Point mutations in a nanobody designed against YceD

The target was the large ribosomal RNA subunit accumulation protein YceD of Allopseudospirillum japonicum: MFTEQLPLRVDPYKMAKAASEFQTSLSLADLTRVAELLTHTQGVLTLQLSFAIDPQGIRTISGHIQGEVEVLCQRCLQPMPWTLDSEFTWGIVHQDADAANLPRAYEPVVLEGEELELLPVLEDEVILSLPQAPYHKAGDCKLDLSQVHVEETASKAAPSKENPFSVLKKLKQKH

The starting binder was a 113-residue nanobody: QVQLQESGGGLVQAGGSLRLSCAASGNIGGIVWMGWYRQAPGKEREFVAAIVGGTILLYADSVKGRFTISRDNAKNTVYLQMNSLKPEDTAVYYCASGGGSYWGQGTQVTVSS

Predicted starting complex, target first:
């Protein structure tokens, strides 16, 4: 089953014709867009990918991403564990308009040119698997933000994603 | 692996000041949460201050207005400036990251009356 190191760019038609399969690890430190949503980048995610051609001739990439990450609780701003377990099937299309012709079970991936850059699409999948507003289980928050003083420093260029700070906006709106 | 090293503790009279430092080393990419806890003998460890994402500062009510947390991202170092120290601030101060997944060895702060 495990055969090769996963290349950053692949020809998905060649891989689907060969029915290629990969099982590998992705370092969280290498997933830079994902890292902006995590409290640290220690660790790896397990990735399984299978390239295939379905009965209708659609090139598909089926995958499974698993692992443990750490995110900020949106109630207390303390880190919390999160288990990633995402399964997906991508259908390769050459234009956005062709996405409407895919079975609903497939997520469209538009191939521009001859090669697909896997890392951006894998990062998109991981980001979609993260909770939009993670919270500790009831009673598990060890810090009550209503009982701590919260400050925000002067504006910065870095927080364009702002997922780590969404709880602060909610707190300000409720007050 | 992340390693945290505290420094700057010591003995100071009430009303005095100390500045603690916590240097992070190792595989430190993407560390968003860094903070300080303290533990006095016979008591539970308690939250003191944290910096989240470099821009959000959290302070326990018992230290607000007296303590200031800051971070030097280029050095991956977090500072805790402690002013107007009280005997009740006497404790071992621990640097933490990753929500308590990584801890320093602690630095003793003793405030005499």
């Amino acid at each position: 089953m495990f055969t090769e190191q996963l290349p950053l760019r692949v020809d998905p038609y060649k891989m689907a014709k060969a029915a290629s399969e990969f099982q590998t690890s992705l370092s969280l430190a290498d997933l830079t867009r994902v890292a902006e949503l995590l409290t640290h980048t220690q660790g790896v995610l397990t990735l399984q990918l299978s390239f295939a051609i379905d009965p209708q001739g659609i090139r598909t990439i089926s995958g499974h991403i698993q692992g443990e990450v750490e995110v900020l609780c949106q109630r207390c701003l303390q880190p919390m564990p999160w288990t990633l377990d995402s399964e997906f099937t991508w259908g390769i299309v050459h234009q956005d308009a062709d996405a409407a012709n895919l079975p609903r079970a497939y997520e469209p991936v538009v191939l521009e040119g001859e090669e697909l850059e896997l890392l951006p699409v894998l990062e998109d999948e991981v980001i979609l698997s993260l909770p939009q507003a993670p919270y500790h289980k009831a009673g598990d928050c060890k810090l009550d933000l209503s009982q701590v003083h919260v400050e925000e420093t002067a504006s910065k260029a870095a927080p364009s994603k702002e997922n780590p700070f969404s709880v602060l906006k909610k707190l300000k709106q409720k007050h | 692996q992340v390693q945290l090293q505290e420094s700057g503790g010591g003995l100071v009279q009430a009303g005095g000041s100390l500045r603690l430092s916590c240097a992070a080393s190792g595989n430190i990419g993407g560390i968003v949460w860094m903070g300080w806890y303290r533990q006095a003998p016979g008591k539970e460890r308690e939250f003191v201050a944290a910096i989240v994402g470099g821009t959000i500062l959290l302070y326990a009510d018992s230290v607000k207005g007296r303590f200031t947390i800051s971070r030097d991202n280029a050095k991956n170092t977090v500072y805790l400036q402690m002013n107007s120290l009280k005997p009740e601030d006497t404790a071992v101060y621990y640097c933490a990251s990753g929500g308590g997944s990584y801890w320093g060895q602690g630095t003793q702060v003793t405030v005499s009356s």

The site comprised a target loop around T39 and T41, strand residues including L72 and L77 to P79, and a stretch from L143 to T153, together with F165 and L168. The binder's CDR1 met the loop and the L77 region, its CDR2 ran alongside target H149 to T153, and framework residues added further contacts. Numbering is sequential along each chain and follows no antibody scheme. All structures and binding effects were computed, and none was measured. Each variant was compared with its parent, the best design up to that point.

The first variant was W33->F, in CDR1. The tryptophan packed against target Q78 and P79 and formed hydrogen bonds with Q78 and the backbone of L77. Our model estimated that W33->F diminished binding, and the parent was kept. The complex could not be modelled reliably. Phenylalanine is aromatic but lacks the indole NH, so the loss of a hydrogen-bond donor was a plausible cause.

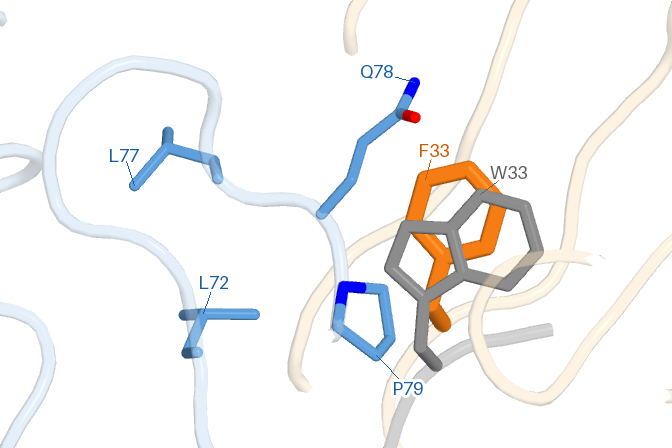
W33->F beside target L72, L77, Q78 and P79, with the old side chain in gray, the new one in orange and target residues in blue. Here and below, any dashes link polar atoms that lie close in one sampled model; the discussion ignores those that don't recur across predictions.

G99->A added a methyl group in CDR3, where the glycine only grazed target E70 and P79. In the complex, this was predicted to be an affinity-reducing change, and it was discarded. No dependable binding mode emerged. The slight original contacts explained little, although the loop may have needed glycine's flexibility.

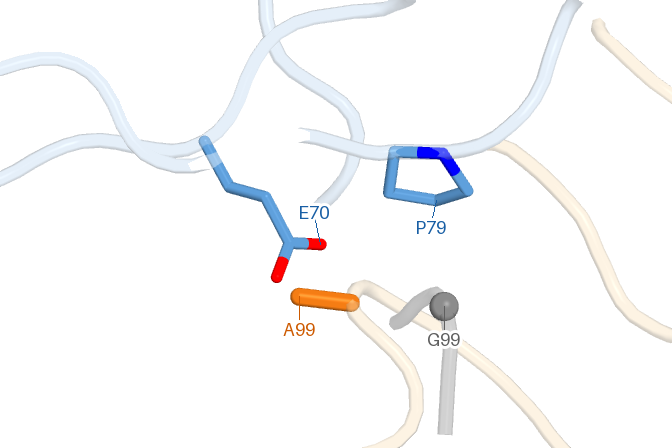
G99->A, overlaid on the parent's pose, with target E70 and P79.

L58->P replaced a CDR2 leucine that rested on the hydrophobic target residues L77, L145 and V150. The prediction was that this binder may well bind less avidly, so the parent remained. Its position on the target was uncertain. Proline reaches less far and constrains the main chain, which could have disturbed the backbone pairing on either side.

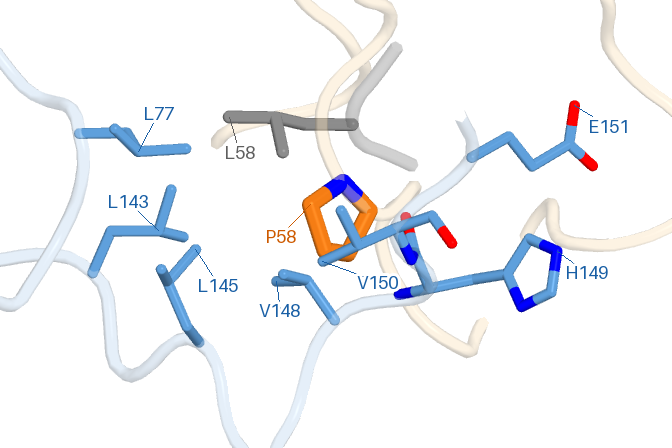
L58->P, overlaid on the parent's pose, with target L77, L143, L145 and V148 to E151.

L58->I exchanged the same leucine, with its contacts to target L77, L145 and V150, for its isomer. The interface was predicted to bind about as well, and leucine was retained. The isoleucine still touched target L77 but met V148 in place of L145 and V150. This patch apparently accepted either shape of aliphatic side chain.

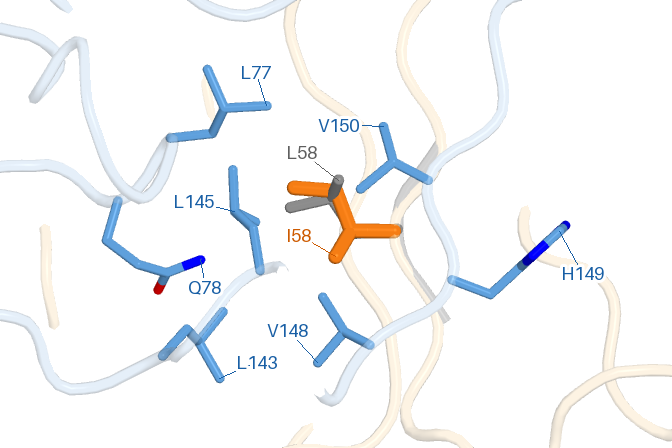
L58->I with target L77, Q78, L143, L145 and V148 to V150.

W33->A removed the ring that lay against target Q78 and P79 and bonded to L77 and Q78. Our model estimated that binding diminished, and the mutation was dropped. The binder could not be placed with confidence. Alanine offers neither a broad surface nor a side-chain donor, which probably left this region poorly supported.

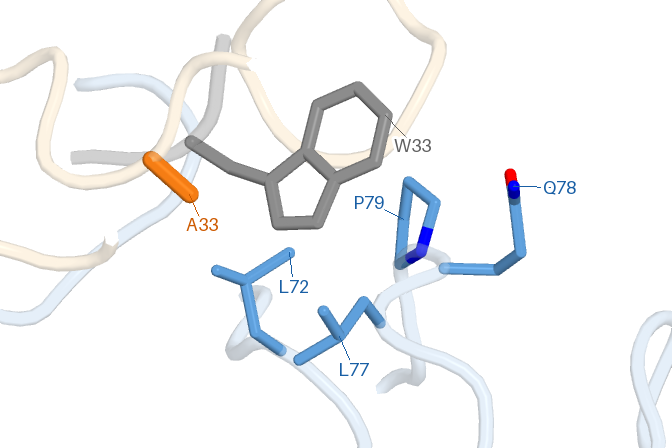
W33->A with target L72, L77, Q78 and P79.

L57->Y altered a CDR2 residue whose backbone paired with target E151 and whose side chain touched T153. The variant was computed to be affinity-reducing and was not kept. No reliable pose was obtained. A bulky ring may have been hard to accommodate beside the paired backbones.

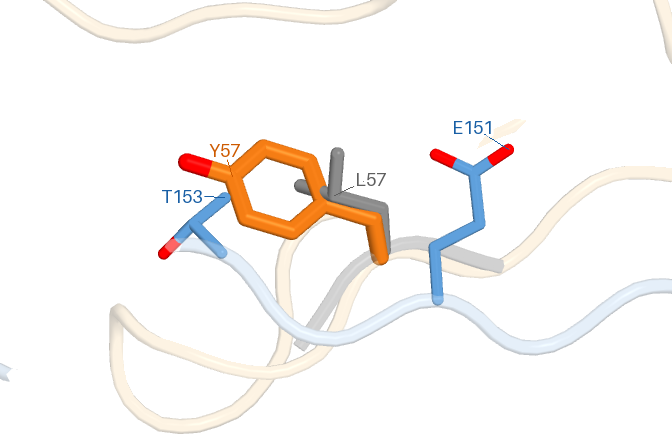
L57->Y, overlaid on the parent's pose, with target E151 and T153.

I56->V shortened the neighbouring CDR2 side chain, which packed against target F165 and L168. With valine, the binder was expected to bind less avidly, and the parent stood. The modelled arrangement was uncertain. Valine is just one carbon smaller, but that reach may have been needed to meet these hydrophobic residues.

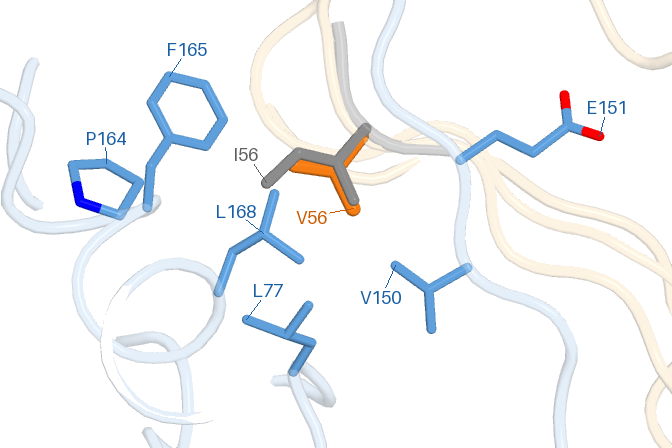
I56->V, overlaid on the parent's pose, with target L77, V150, E151, P164, F165 and L168.

L58->N put an amide in place of the leucine lying on target L77, L145 and V150. This interface was predicted to bind worse, and the variant was set aside. It yielded no trustworthy complex. Asparagine is close to leucine in size, but burying its polar group is costly. Together with the proline and isoleucine results, this suggested a need for a sizeable aliphatic side chain on an undistorted backbone.

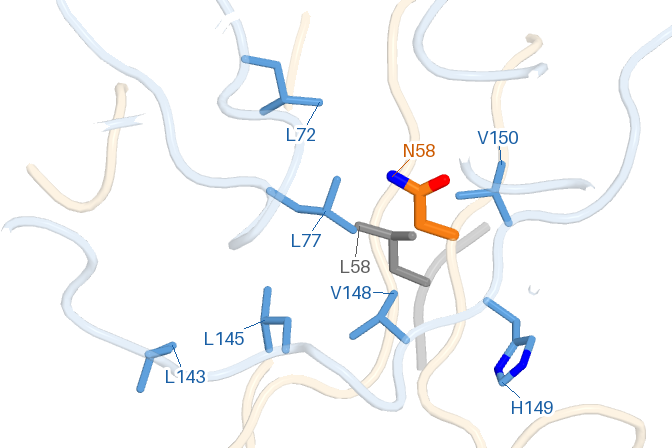
L58->N with target L72, L77, L143, L145 and V148 to V150.

Y59->F removed the hydroxyl from a CDR2 tyrosine that paired with the backbone of target H149 and lay against H149 and E151. Our model estimated that binding was essentially unchanged, and tyrosine stayed. Phenylalanine preserved these interactions, while binder L57 gained packing against target E151. The hydroxyl therefore seemed dispensable.

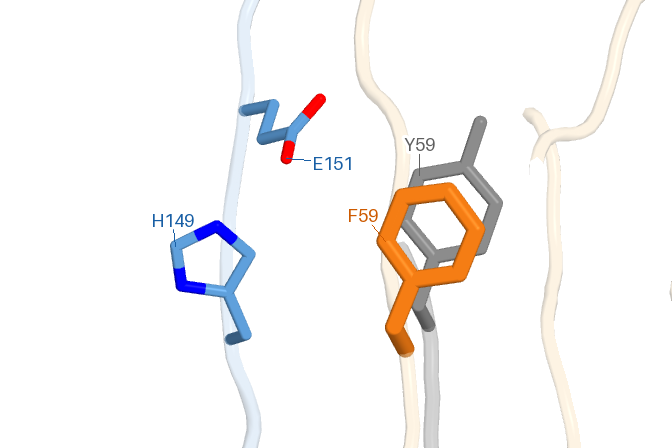
Y59->F with target H149 and E151.

G98->N introduced a side chain at a CDR3 position only marginally in contact with target H40, E70 and P79. It was predicted to be an affinity-reducing change and was rejected. The binding mode was left unresolved. As at binder position 99, crowding or altered loop geometry was possible, but the contacts did not establish a cause.

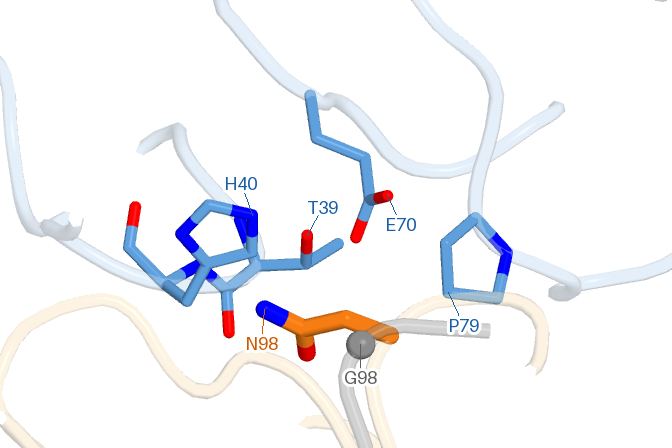
G98->N, overlaid on the parent's pose, with target T39, H40, E70 and P79.

G29->A changed a CDR1 glycine whose backbone was hydrogen-bonded to both the main chain and the side chain of target T41. The calculation indicated that this binder may well bind less avidly, so glycine was kept. No convincing pose was found. Alanine has the same backbone groups, but may have disfavoured the conformation that presented them to the target loop.

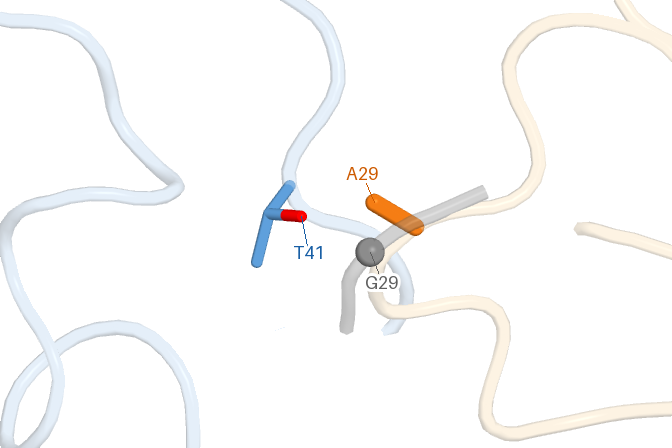
G29->A with target T41.

Y102->S replaced a CDR3 tyrosine that merely brushed target H40 and Q42. The interface was predicted to bind better, and this variant became the parent. The serine made no persistent contact with the target. Elsewhere, binder G30 gained a backbone hydrogen bond with target T41, and binder W33 gained backbone pairing and packing with target T39. Binder G29 lost its bond to the T41 side chain, and binder V52 lost contact with target L72. The benefit thus appeared indirect, perhaps because removing the ring let CDR1 settle differently against the loop.

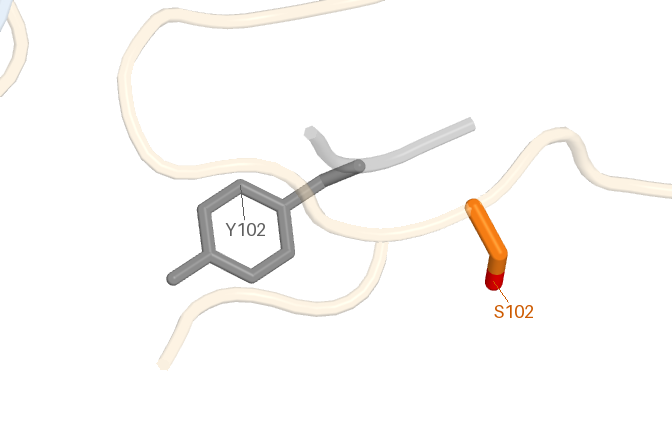
Y102->S, with the old binder overlaid on the new pose and no target residue near enough to be drawn.

L57->V, made on the Y102->S parent, changed the leucine that paired with target E151 and touched T153. Our model estimated that it greatly diminished binding, and it was not carried forward. The complex could not be predicted reliably. Valine normally suits an extended backbone, so the contacts did not account for a loss this large, although branching close to the main chain may have caused crowding.

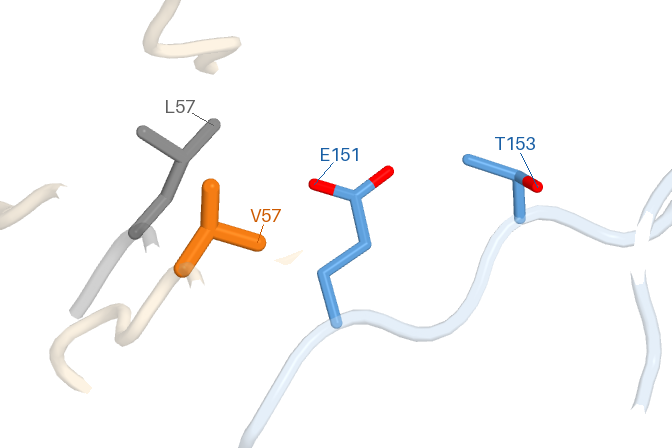
L57->V with target E151 and T153.

V32->N altered a CDR1 valine that paired with the backbone of target T39 and packed against that residue. This was computed to be an affinity-enhancing change, and Y102->S/V32->N became the parent. The asparagine kept the T39 interactions and added hydrogen bonds to the backbones of target A35 and L38. Its amide probably satisfied main-chain groups at the junction of helix and loop, which valine could not do.

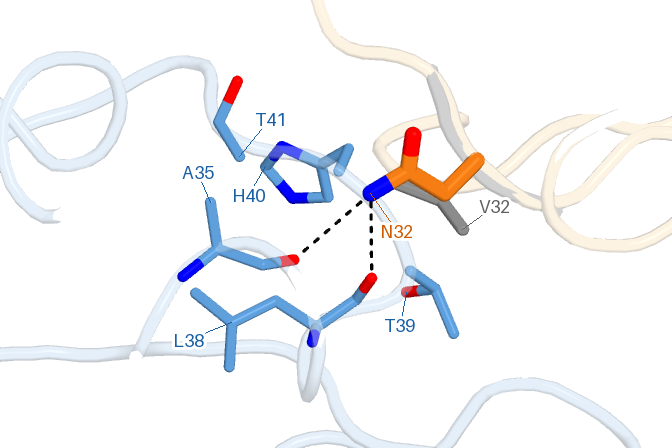
V32->N with target A35, L38, T39, H40 and T41.

L57->G removed the side chain that touched target T153, at the position paired with E151. The resulting binder was predicted to bind more avidly, and the mutation joined the other two in the parent. Glycine kept the backbone bond to target E151 and gave up the T153 packing, while binder N32 gained contact with target F165. Given the tyrosine and valine results, the position seemed to contribute mainly through its backbone, and extra room or flexibility may have eased the fit. Why leucine had fared better than the smaller valine remained unclear.

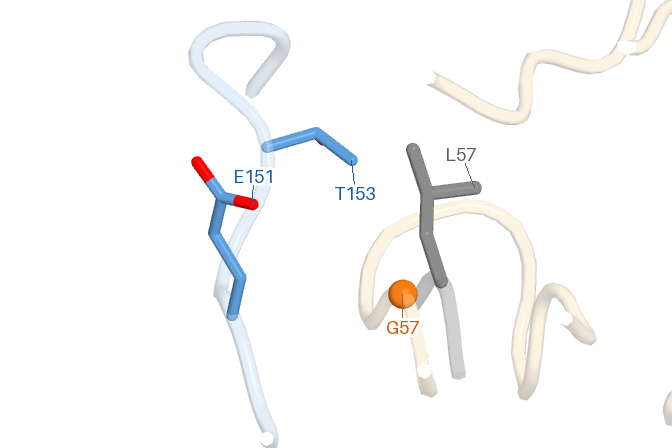
L57->G with target E151 and T153.

W33->F was then tested on the Y102->S/V32->N/L57->G parent. Here the tryptophan paired with the backbone of target T39, packed against T39, Q78 and P79, and donated a hydrogen bond to the L77 backbone. The interface was predicted to bind far worse, and tryptophan was retained. Again the pose was unreliable. The accumulated mutations had apparently not relieved the need for the indole's size, its donor, or both.

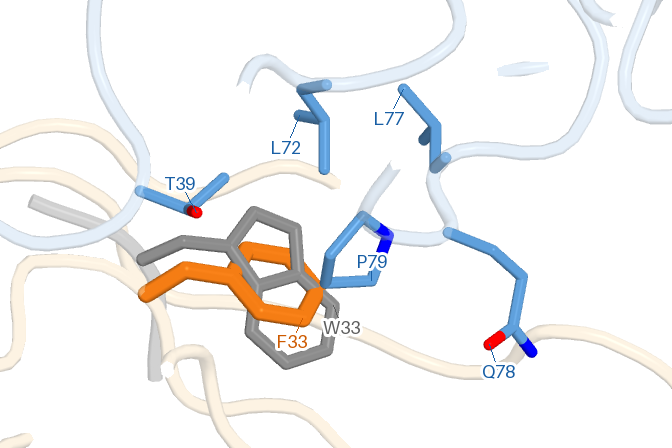
W33->F with target T39, L72, L77, Q78 and P79.

The best design overall was Y102->S/V32->N/L57->G, which was predicted to bind far better than the starting nanobody and had a confidently modelled interface: QVQLQESGGGLVQAGGSLRLSCAASGNIGGINWMGWYRQAPGKEREFVAAIVGGTIGLYADSVKGRFTISRDNAKNTVYLQMNSLKPEDTAVYYCASGGGSSWGQGTQVTVSS

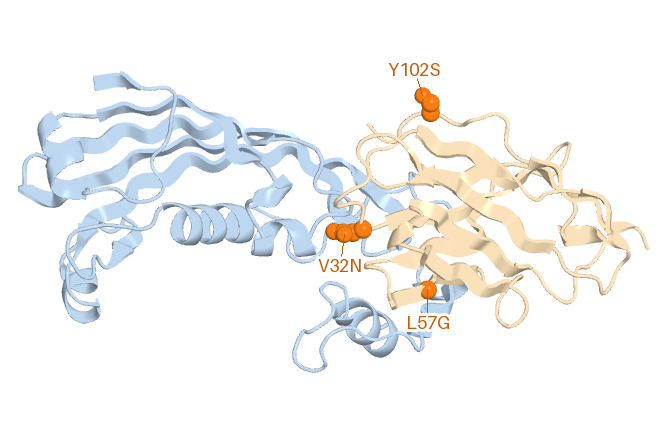
The final complex, with the target in pale blue, the binder in pale orange and the side chains that differ from the start as orange spheres.

Overall, the predictions favoured a binder that paired its backbone with two stretches of the target. Binder G30, N32 and W33 followed the loop at target T39 and T41, while binder T55, G57, Y59 and D61 paired with target T153, E151, H149 and Q147, respectively. In the framework, binder Y37 and F47 met target Q78, and binder E44 formed a salt bridge with target K142, although these positions were never varied.

Among binder side chains, the predictions favoured tryptophan at 33 to cover target Q78 and P79 and bond to L77, and asparagine at 32 to reach the backbones of target A35 and L38. They called for isoleucine at 56 against target F165, leucine or isoleucine at 58 against target L77, and either tyrosine or phenylalanine at 59. Small residues were preferred at 57 (glycine) and 102 (serine). The changes to avoid were a smaller residue at 33 or 56, proline or a polar amide at 58, tyrosine or valine at 57, and the side chains tried in place of glycine at 29, 98 and 99.